# Antibody substitutions against a Sextaecvirus tail assembly protein

The target is a tail assembly protein from an unclassified Sextaecvirus, possibly a single domain of it.

Target sequence: MARKKQITIKLEDAQGEVKEYKAGKIMARTTRDAMKMYSQFEQVDEKGNPVLSEVEQIDLMIELVADSIFRREDEVTYDSILDGVESDKLTDVLQECIMNAMGISEEDVKEVEEGK

Starting antibody Fv, with heavy chain (HC) and light chain (LC) each numbered sequentially: VH: QVQLQESGPGLVKPSETLSLTCTVSGGSISDSLAFWGWIRQPPGKGLEWIGSIYHTGVAYYNPSLKSRVTISVDTSKNQFSLKMNSMTAADTAVYYCARSDLYEDDDGNIYFRSYFPYWGQGTLVTVSS VL: QSALTQPPSVSGAPGQRVAISCTGSSANGESVFLIHWYQQLPRTAPKLLIYGINNRASGVPDRFSGSQSGTSASLVITGLQPEDEADYFCQSRILFSFELVFGTGTKVTVL

The two are predicted to dock like this:
Amino acid sequence: MARKKQITIKLEDAQGEVKEYKAGKIMARTTRDAMKMYSQFEQVDEKGNPVLSEVEQIDLMIELVADSIFRREDEVTYDSILDGVESDKLTDVLQECIMNAMGISEEDVKEVEEGK
Amino acid sequence: QVQLQESGPGLVKPSETLSLTCTVSGGSISDSLAFWGWIRQPPGKGLEWIGSIYHTGVAYYNPSLKSRVTISVDTSKNQFSLKMNSMTAADTAVYYCARSDLYEDDDGNIYFRSYFPYWGQGTLVTVSS
Amino acid sequence: QSALTQPPSVSGAPGQRVAISCTGSSANGESVFLIHWYQQLPRTAPKLLIYGINNRASGVPDRFSGSQSGTSASLVITGLQPEDEADYFCQSRILFSFELVFGTGTKVTVL
Repeated sequence: MARKKQITIKLEDAQGEVKEYKAGKIMARTTRDAMKMYSQFEQVDEKGNPVLSEVEQIDLMIELVADSIFRREDEVTYDSILDGVESDKLTDVLQECIMNAMGISEEDVKEVEEGK
Repeated sequence: QVQLQESGPGLVKPSETLSLTCTVSGGSISDSLAFWGWIRQPPGKGLEWIGSIYHTGVAYYNPSLKSRVTISVDTSKNQFSLKMNSMTAADTAVYYCARSDLYEDDDGNIYFRSYFPYWGQGTLVTVSS
Repeated sequence: QSALTQPPSVSGAPGQRVAISCTGSSANGESVFLIHWYQQLPRTAPKLLIYGINNRASGVPDRFSGSQSGTSASLVITGLQPEDEADYFCQSRILFSFELVFGTGTKVTVL
């Protein structure tokens, strides 16, 4: 029996208070969207340059976390992530959320296929 | 089947420039689904990626080496090369050339794969007076 | 300092299970992507073993498997054989760039 990891994010509000939010159940759509997003990060043009800039990649990660992983949390938004996570921590925070959602969602996708 | 062979001097004096060539056979250096890389390994130590190049000349480098490394392609000879300036004893290593693949989807989009299924035999380069 | 850290050595008897960890460093905000694995037999070039977490390269036996959680990964060898005595390296790319990084390497000794 695999242990499920609870996906959380800590955001600092305008008063400096840190609040912790918990994601709900991760659905197959979130896993599929995360896999597609990460494939896009590897895309190159005909010259061999990345198709997406670093800023575009970071924005896609923030949108996935806010709009998909934490979709049931109204206070977890694109802006609240950018304003509530320290600059040198942002990538690690996003990567942790998304990679954990992919692990949980692989099991969820298999359960849906088996359940018909 | 793609094969890679390194060639160049086995001995380089301190402060001089290393120049190595990798000859590709069983495939083309201009393959749009290939990236060409250089990796080195000091004796008894680990692997270090030096850089990779696409057939168009677009290259990516290890930031710690970037200031003294140049990788280039010669499509007419089906080769790619490594130049490394200002060699020191710390640069003594086996130097490998390698290939990583790209993937093309049904829509014609191309994706970088960041691993190396093809390696040359390696060539030892010693930096000594 | 490498962004991917491995134990210097692990050992096991024939038939046993060994596991090799590969831990991504988050120093300076850099993060790694999917982890790949290479086997290097003495005096030979590295050989791709596992790519994209748990896909075995052509000709690699089922006793080799990989897993990844976040930026940390593991290579497992079950049913350890004398010919598995080698150095093993993990490898990835740095997120947002095409910069590649190899792990520090692990020597597997078969007792």

All structures and binding outcomes described here come from computational prediction, not from measurement.

## 1. LC S31D

LC S31, in CDR-L1, only grazes target T91, D92 and Q95. With aspartate here, predicted affinity is essentially unchanged, and the starting design remains the parent. The pose shifts, and D31 rests against these residues and hydrogen bonds to the backbone of target D92. It also brings two negative charges together, which may cancel the benefit.

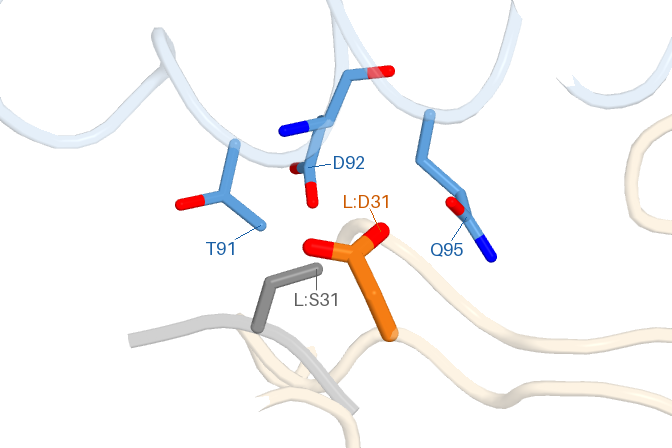
LC S31D beside target T91, D92 and Q95, with the old side chain gray, the new one orange and target residues blue. Only one of the repeated predictions is pictured each time, with dashes for its possible hydrogen bonds; some don't hold up in repeat predictions, and the text doesn't count them.

## 2. LC R93I

LC R93, in CDR-L3, forms a salt bridge with target E42. The isoleucine design is predicted to bind about as well as the parent and is not kept. I93 makes only a glancing contact with E42, suggesting that the bridge contributes little net energy.

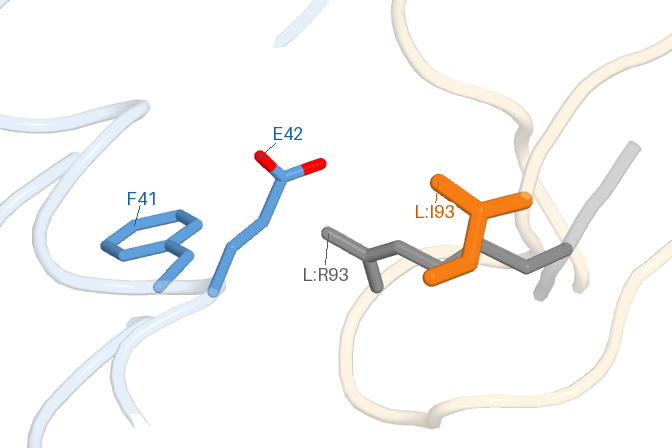
LC R93I near target F41 and E42.

## 3. HC I110K

HC I110, in CDR-H3, lies against target V44 and shares a backbone hydrogen bond with it. On substitution with lysine, the modelled interface improves, and this design becomes the parent. The backbone bond survives while the packing disappears. No new contact explains the gain, although a positive charge may suit a target loop that carries D45 and E46.

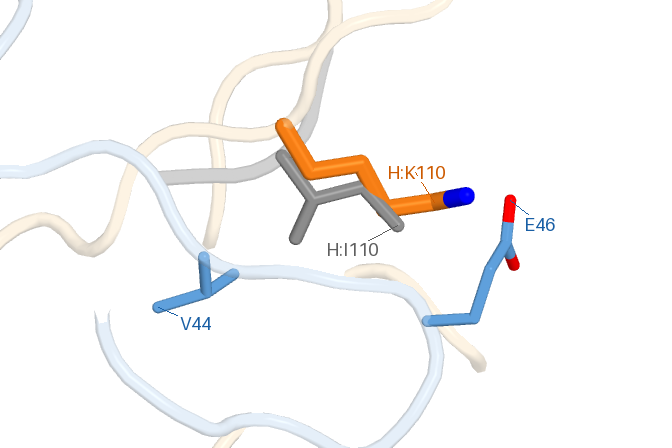
HC I110K near target V44 and E46.

## 4. HC Y60H, HC K110Y, HC F112Y and LC F96Y

HC Y60, in CDR-H2, hydrogen bonds to the backbone of target G48, while HC K110 and F112 pair through their backbones with target V44 and E42. LC F96, in CDR-L3, sits against target E54, Q57, I58, M61 and T91.

Together the substitutions leave predicted affinity about level, and the parent stays. All these contacts persist, and LC Y96 adds a hydrogen bond to target T91. The replacements may each be neutral, or gains may mask losses.

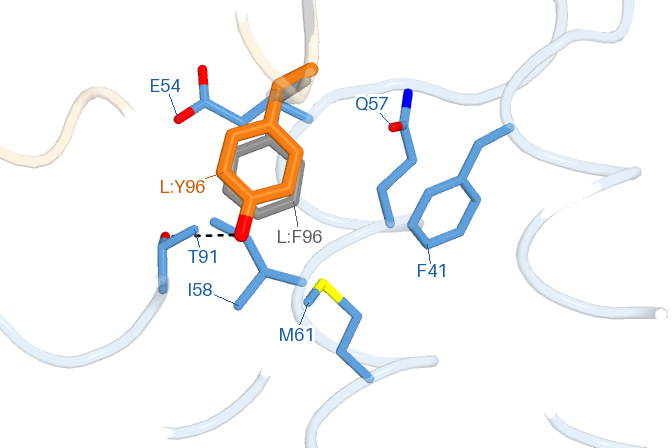
LC F96Y among target F41, E54, Q57, I58, M61 and T91.

## 5. LC S31D

In the current parent, LC S31 touches target T91 and hydrogen bonds to D92. Aspartate again makes no appreciable difference to predicted binding and is set aside. It contacts both target residues but trades the hydrogen bond for a like-charge approach, which this site appears to tolerate.

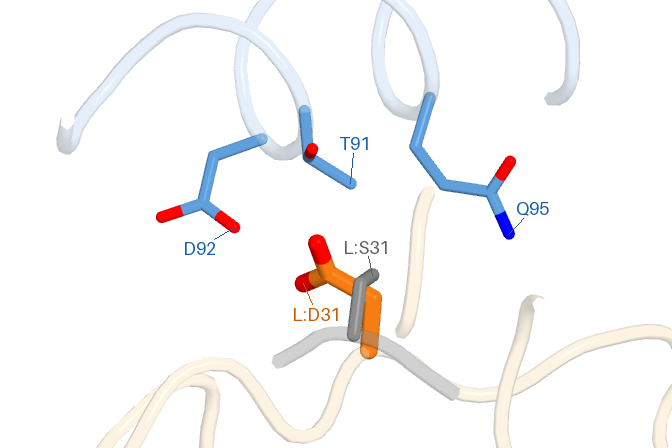
LC S31D alongside target T91, D92 and Q95.

## 6. HC Y60N

HC Y60 reaches the backbone of target G48 with a hydrogen bond. The modelled interface holds steady with asparagine, so the parent is retained. The shorter N60 makes no lasting contact, but HC F35 now meets target G48 and HC L102 meets target V44. These neighbours may compensate, or the original bond may matter little.

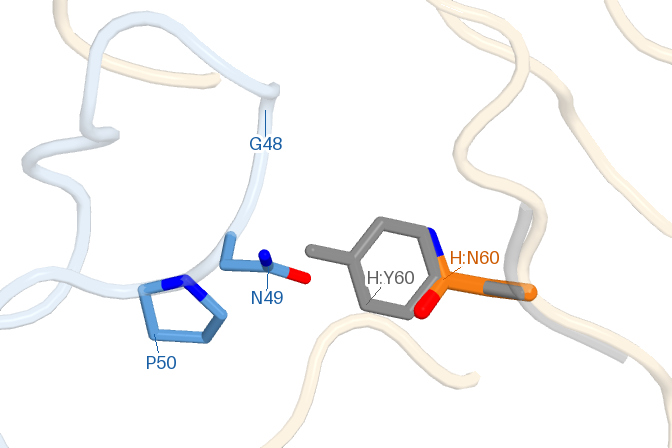
HC Y60N near target G48, N49 and P50.

## 7. LC S31T

Threonine replaces LC S31, the serine that touches target T91 and hydrogen bonds to D92. Predicted affinity is similar, and the parent stands. T31 keeps a hydroxyl and the bond, and also reaches target Q95. A few packing contacts lapse elsewhere, including that of LC L95 with target M61, perhaps offsetting the addition.

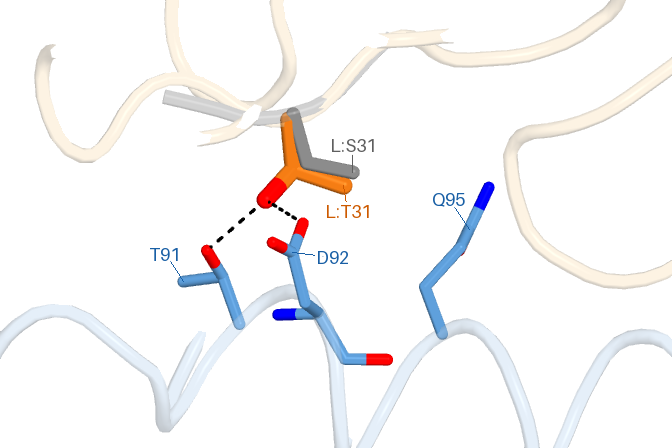
LC S31T next to target T91, D92 and Q95.

## 8. HC Y60F, HC F112L, LC F96A and LC F98W

HC Y60 and F112 bond to the backbone of target G48 and E42, respectively. In CDR-L3, LC F96 covers the patch around target I58 and M61, and LC F98 lies against target E42, V44 and P50.

This design is predicted to bind much like the parent and is not carried forward. HC F60 exchanges its hydrogen bond for contact with target P50, and HC L112 keeps the backbone pairing. LC A96 touches only target E54, whereas the larger LC W98 extends to target F41, and LC R93 gains bonds to target F41 and Q57. These additions plausibly make up for the missing ring at LC 96.

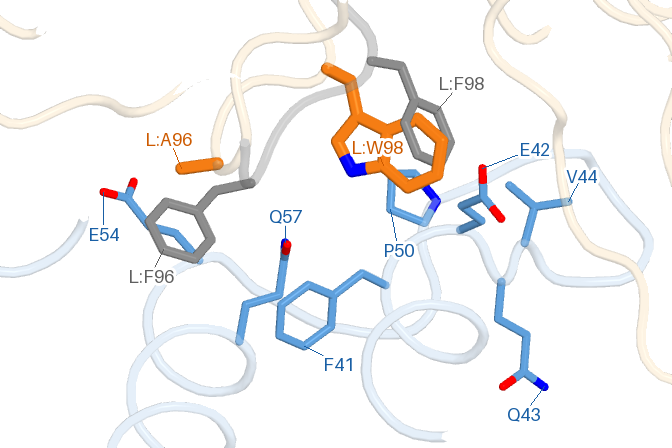
LC F98W and F96A with target F41, E42, V44, P50, E54 and Q57.

## 9. LC I53Y

LC I53, in CDR-L2, rests against target I104. Tyrosine leaves the modelled interface neither better nor worse and is not adopted. Y53 gives up that hydrophobic contact and hydrogen bonds to the backbone of target M102, apparently an even exchange.

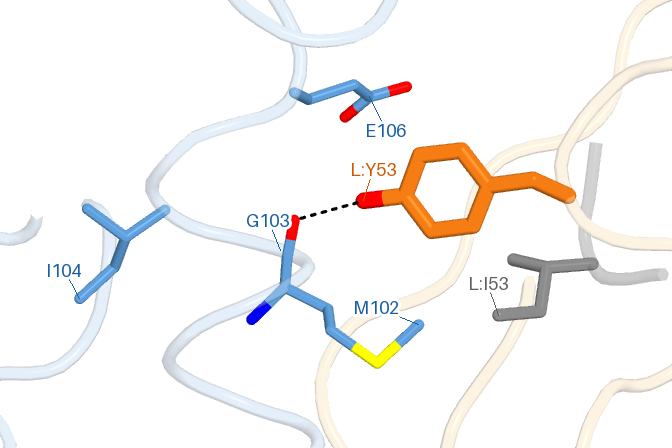
LC I53Y near target M102, G103, I104 and E106.

## 10. HC Y60P, HC Y111S, LC S31R and LC F96P

HC Y60 bonds to target G48, and HC Y111, in CDR-H3, spans target S39, E42 and Q43. LC S31 bonds to target D92, while LC F96 occupies the patch around target I58 and M61.

Predicted affinity is far lower, and the parent is kept. HC P60 loses contact, HC S111 touches only target E42, and HC N109 lets go of target Q43. LC P96 retains only target E54 and Q57, and LC L95 leaves target M61. A new salt bridge from LC R31 to target D92 does not rescue the design. Stripping aromatic rings from several sites is a likely cause, and the prolines may strain the backbone, but no single substitution can be blamed.

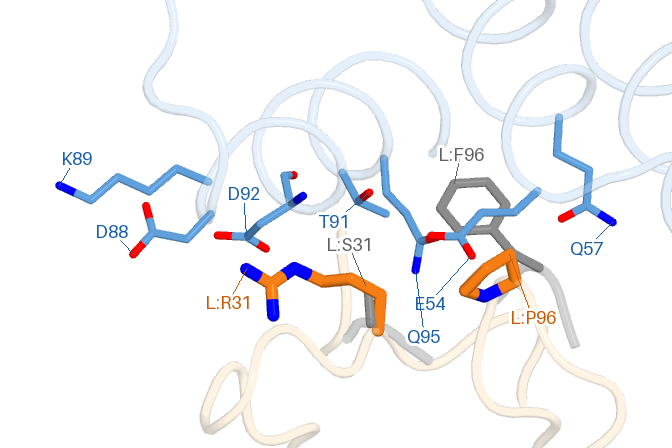
LC F96P and S31R with target E54, Q57, T91, D92 and Q95.

## 11. HC T56Q, HC R113N, LC S26H and LC F98N

HC T56, in CDR-H2, touches target K47 and bonds to its backbone, and HC R113, in CDR-H3, forms a salt bridge with target E42. LC S26, in CDR-L1, brushes target D92, and LC F98 contacts target E42, V44 and P50.

The modelled interface deteriorates, so the substitutions are dropped. HC Q56 and N113 both disengage. LC H26 bonds to target D92 and LC N98 to the backbone of target G48. These new polar contacts probably cannot repay the combined loss of a hydrogen bond, a salt bridge and hydrophobic packing.

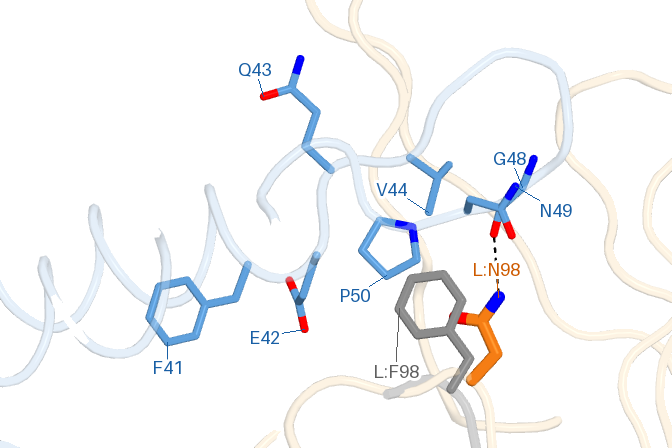
LC F98N near target E42, V44, G48 and P50.

## 12. HC Y60N, LC G29S, LC F33L and LC R93Y

HC Y60 bonds to target G48. In CDR-L1, the backbone of LC G29 bonds to target T91, and LC F33 lies across target Y38, E42 and M99. LC R93 now only skims target F41 and E42.

The design is predicted to bind worse and does not replace the parent. HC N60 and LC S29 make no stable contact, LC L33 reaches only target Y38, and LC Y93 leans on target E42. LC N28 gains bonds to the target backbone, hinting at a rearranged loop. Since HC Y60N alone is neutral, suspicion falls on the LC substitutions as a group.

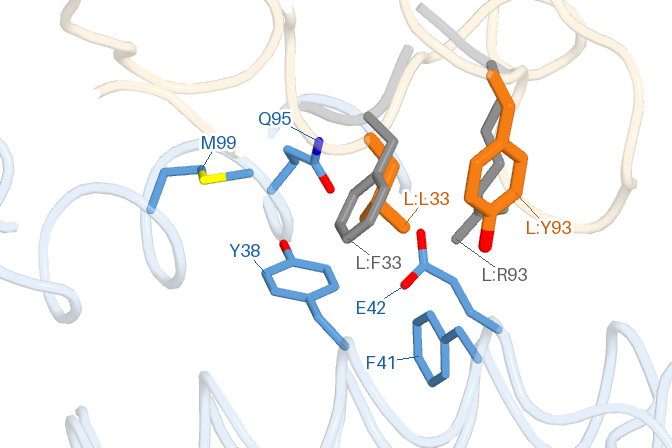
LC F33L and R93Y with target Y38, F41, E42 and M99.

## 13. HC F112Y

HC F112 pairs with target E42 through a backbone hydrogen bond. With tyrosine as the sole change, predicted affinity is higher, making this the new parent. Y112 keeps the bond, and its hydroxyl finds no target partner. The new contacts lie elsewhere: LC F33 meets target F41, LC R93 bonds to the F41 backbone, and LC N54 touches target I104. The effect may be indirect, through the seating of the loops, and the accompanying substitutions in design 4 may have hidden it.

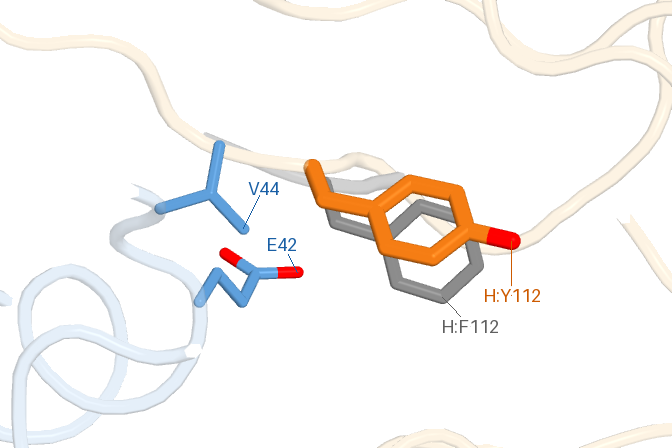
HC F112Y beside target E42 and V44.

## 14. HC N109L

HC N109, in CDR-H3, both touches and hydrogen bonds to target Q43. The leucine design is predicted to bind comparably and is not retained. L109 preserves the packing without the bond, so a side chain of similar size may be enough here.

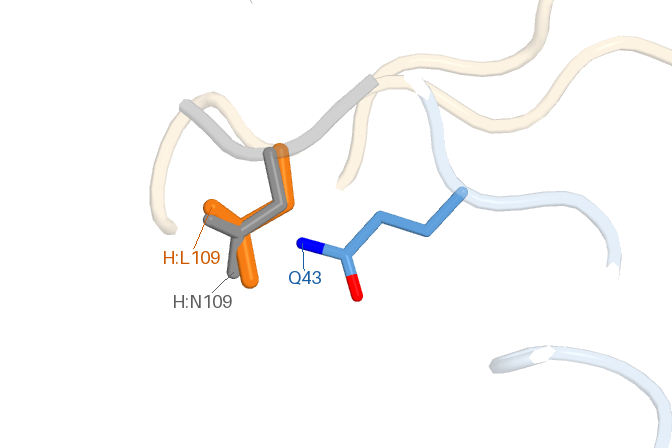
HC N109L next to target Q43.

## 15. LC F96Y

LC F96 sits against target E54, Q57, I58, M61 and T91. Adding a hydroxyl leaves predicted affinity where it was, and the parent is unchanged. Y96 keeps the packing and bonds to target T91. That bond may only repay the cost of taking the hydroxyl out of water.

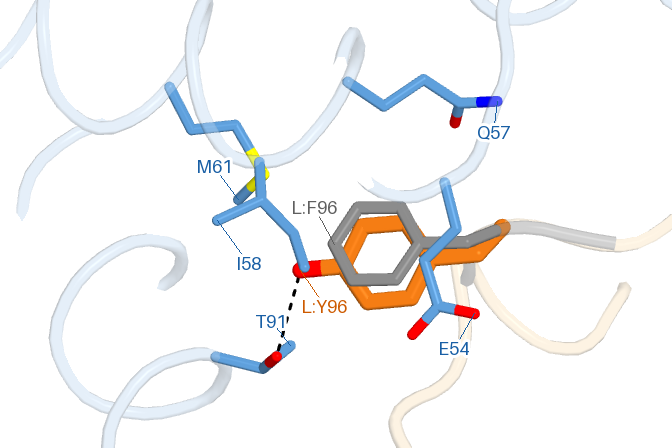
LC F96Y among target E54, Q57, I58, M61 and T91.

## 16. HC V58A, LC S31D, LC F33M and LC F98M

HC V58, in CDR-H2, touches target K47 and N49, and LC S31 touches target T91 and bonds to D92. LC F33 covers target Y38, F41 and E42, while LC F98 covers target E42, V44 and P50.

The modelled interface improves, and all four substitutions pass into the new parent. HC A58 now contacts target G48, and LC D31 touches target Q95 while still close to the like charge of D92. LC M33 keeps the contacts of the ring it replaces, but LC M98 holds only target P50. Elsewhere, HC Y60 bonds to target N49, HC R113 bonds to target S39, and LC S67 meets target I104.

Smaller or more flexible side chains may let the antibody settle more closely. LC S31D is neutral alone in earlier parents, and none of the others is isolated, so the credit belongs to the combination.

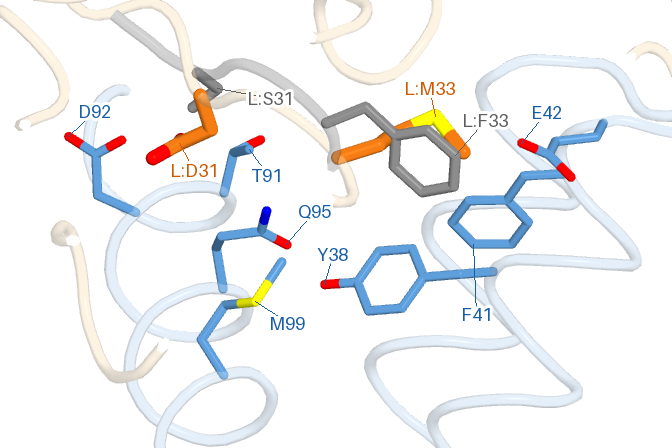
LC F33M and S31D with target Y38, F41, E42, D92 and Q95.

## 17. LC F96Y

LC F96 still occupies the patch formed by target E54, Q57, I58, M61 and T91. The tyrosine design is predicted to bind about equally well, and the parent stays. Y96 once more keeps the packing and bonds to target T91, supporting the view that the hydroxyl is accommodated but adds little.

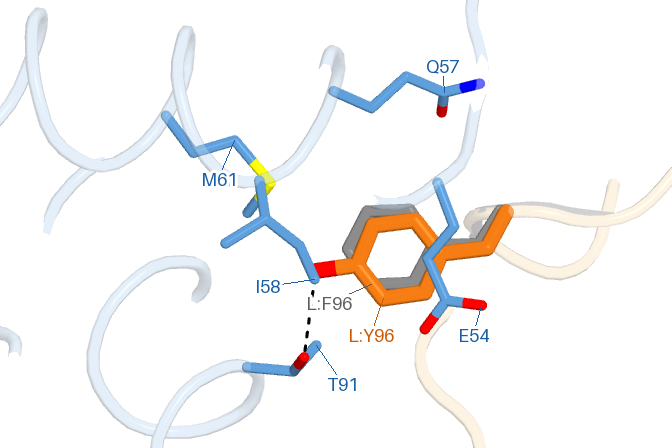
LC F96Y against target E54, Q57, I58, M61 and T91.

## What the target wants from a binder

The best design overall is design 16, which carries HC V58A, I110K and F112Y with LC S31D, F33M and F98M. Its modelled interface is confident, and it is predicted to bind far better than the starting antibody.

Final sequence: VH: QVQLQESGPGLVKPSETLSLTCTVSGGSISDSLAFWGWIRQPPGKGLEWIGSIYHTGAAYYNPSLKSRVTISVDTSKNQFSLKMNSMTAADTAVYYCARSDLYEDDDGNKYYRSYFPYWGQGTLVTVSS VL: QSALTQPPSVSGAPGQRVAISCTGSSANGEDVMLIHWYQQLPRTAPKLLIYGINNRASGVPDRFSGSQSGTSASLVITGLQPEDEADYFCQSRILFSMELVFGTGTKVTVL

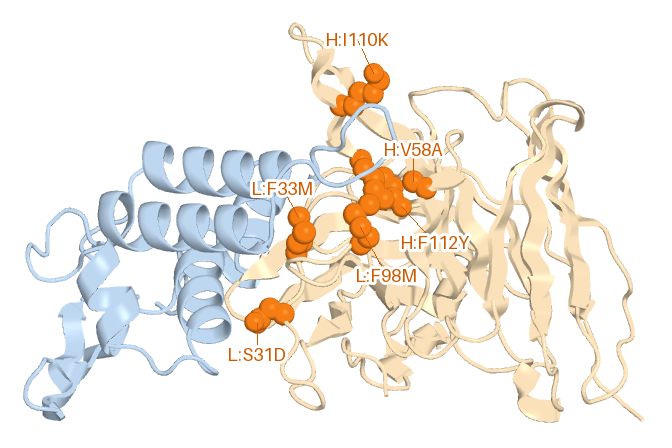
The final complex, with the target pale blue, the antibody pale orange and the side chains that differ from the start as orange spheres.

The predictions favor a CDR-H3 that pairs its backbone with target E42 and V44, with lysine preferred to isoleucine at HC 110 and tyrosine to phenylalanine at HC 112. The best design also keeps the ring of HC Y111 over target S39 and Q43, the positive charge of HC R113 at target E42, and the small, polar HC T56 at target K47. Each of these is lost in a design with lower predicted affinity, though never alone.

On the LC, the predictions favor hydrophobic cover for target Y38, F41, P50, I58 and M61. Methionine serves at LC 33 and 98, together with alanine at HC 58, while leucine sits at LC 95 and either phenylalanine or tyrosine fits LC 96. LC framework residues also contact target M99, N100, I104, S105, E106 and E113, but their contribution is untested.

LC 31, LC 53, LC 93, HC 60 and HC 109 tolerate the single substitutions tried, and an extra hydrogen bond is no guarantee of higher predicted affinity. The combinations to avoid are those that remove several packing or anchoring contacts at once, especially when aromatic rings give way to proline or small polar side chains.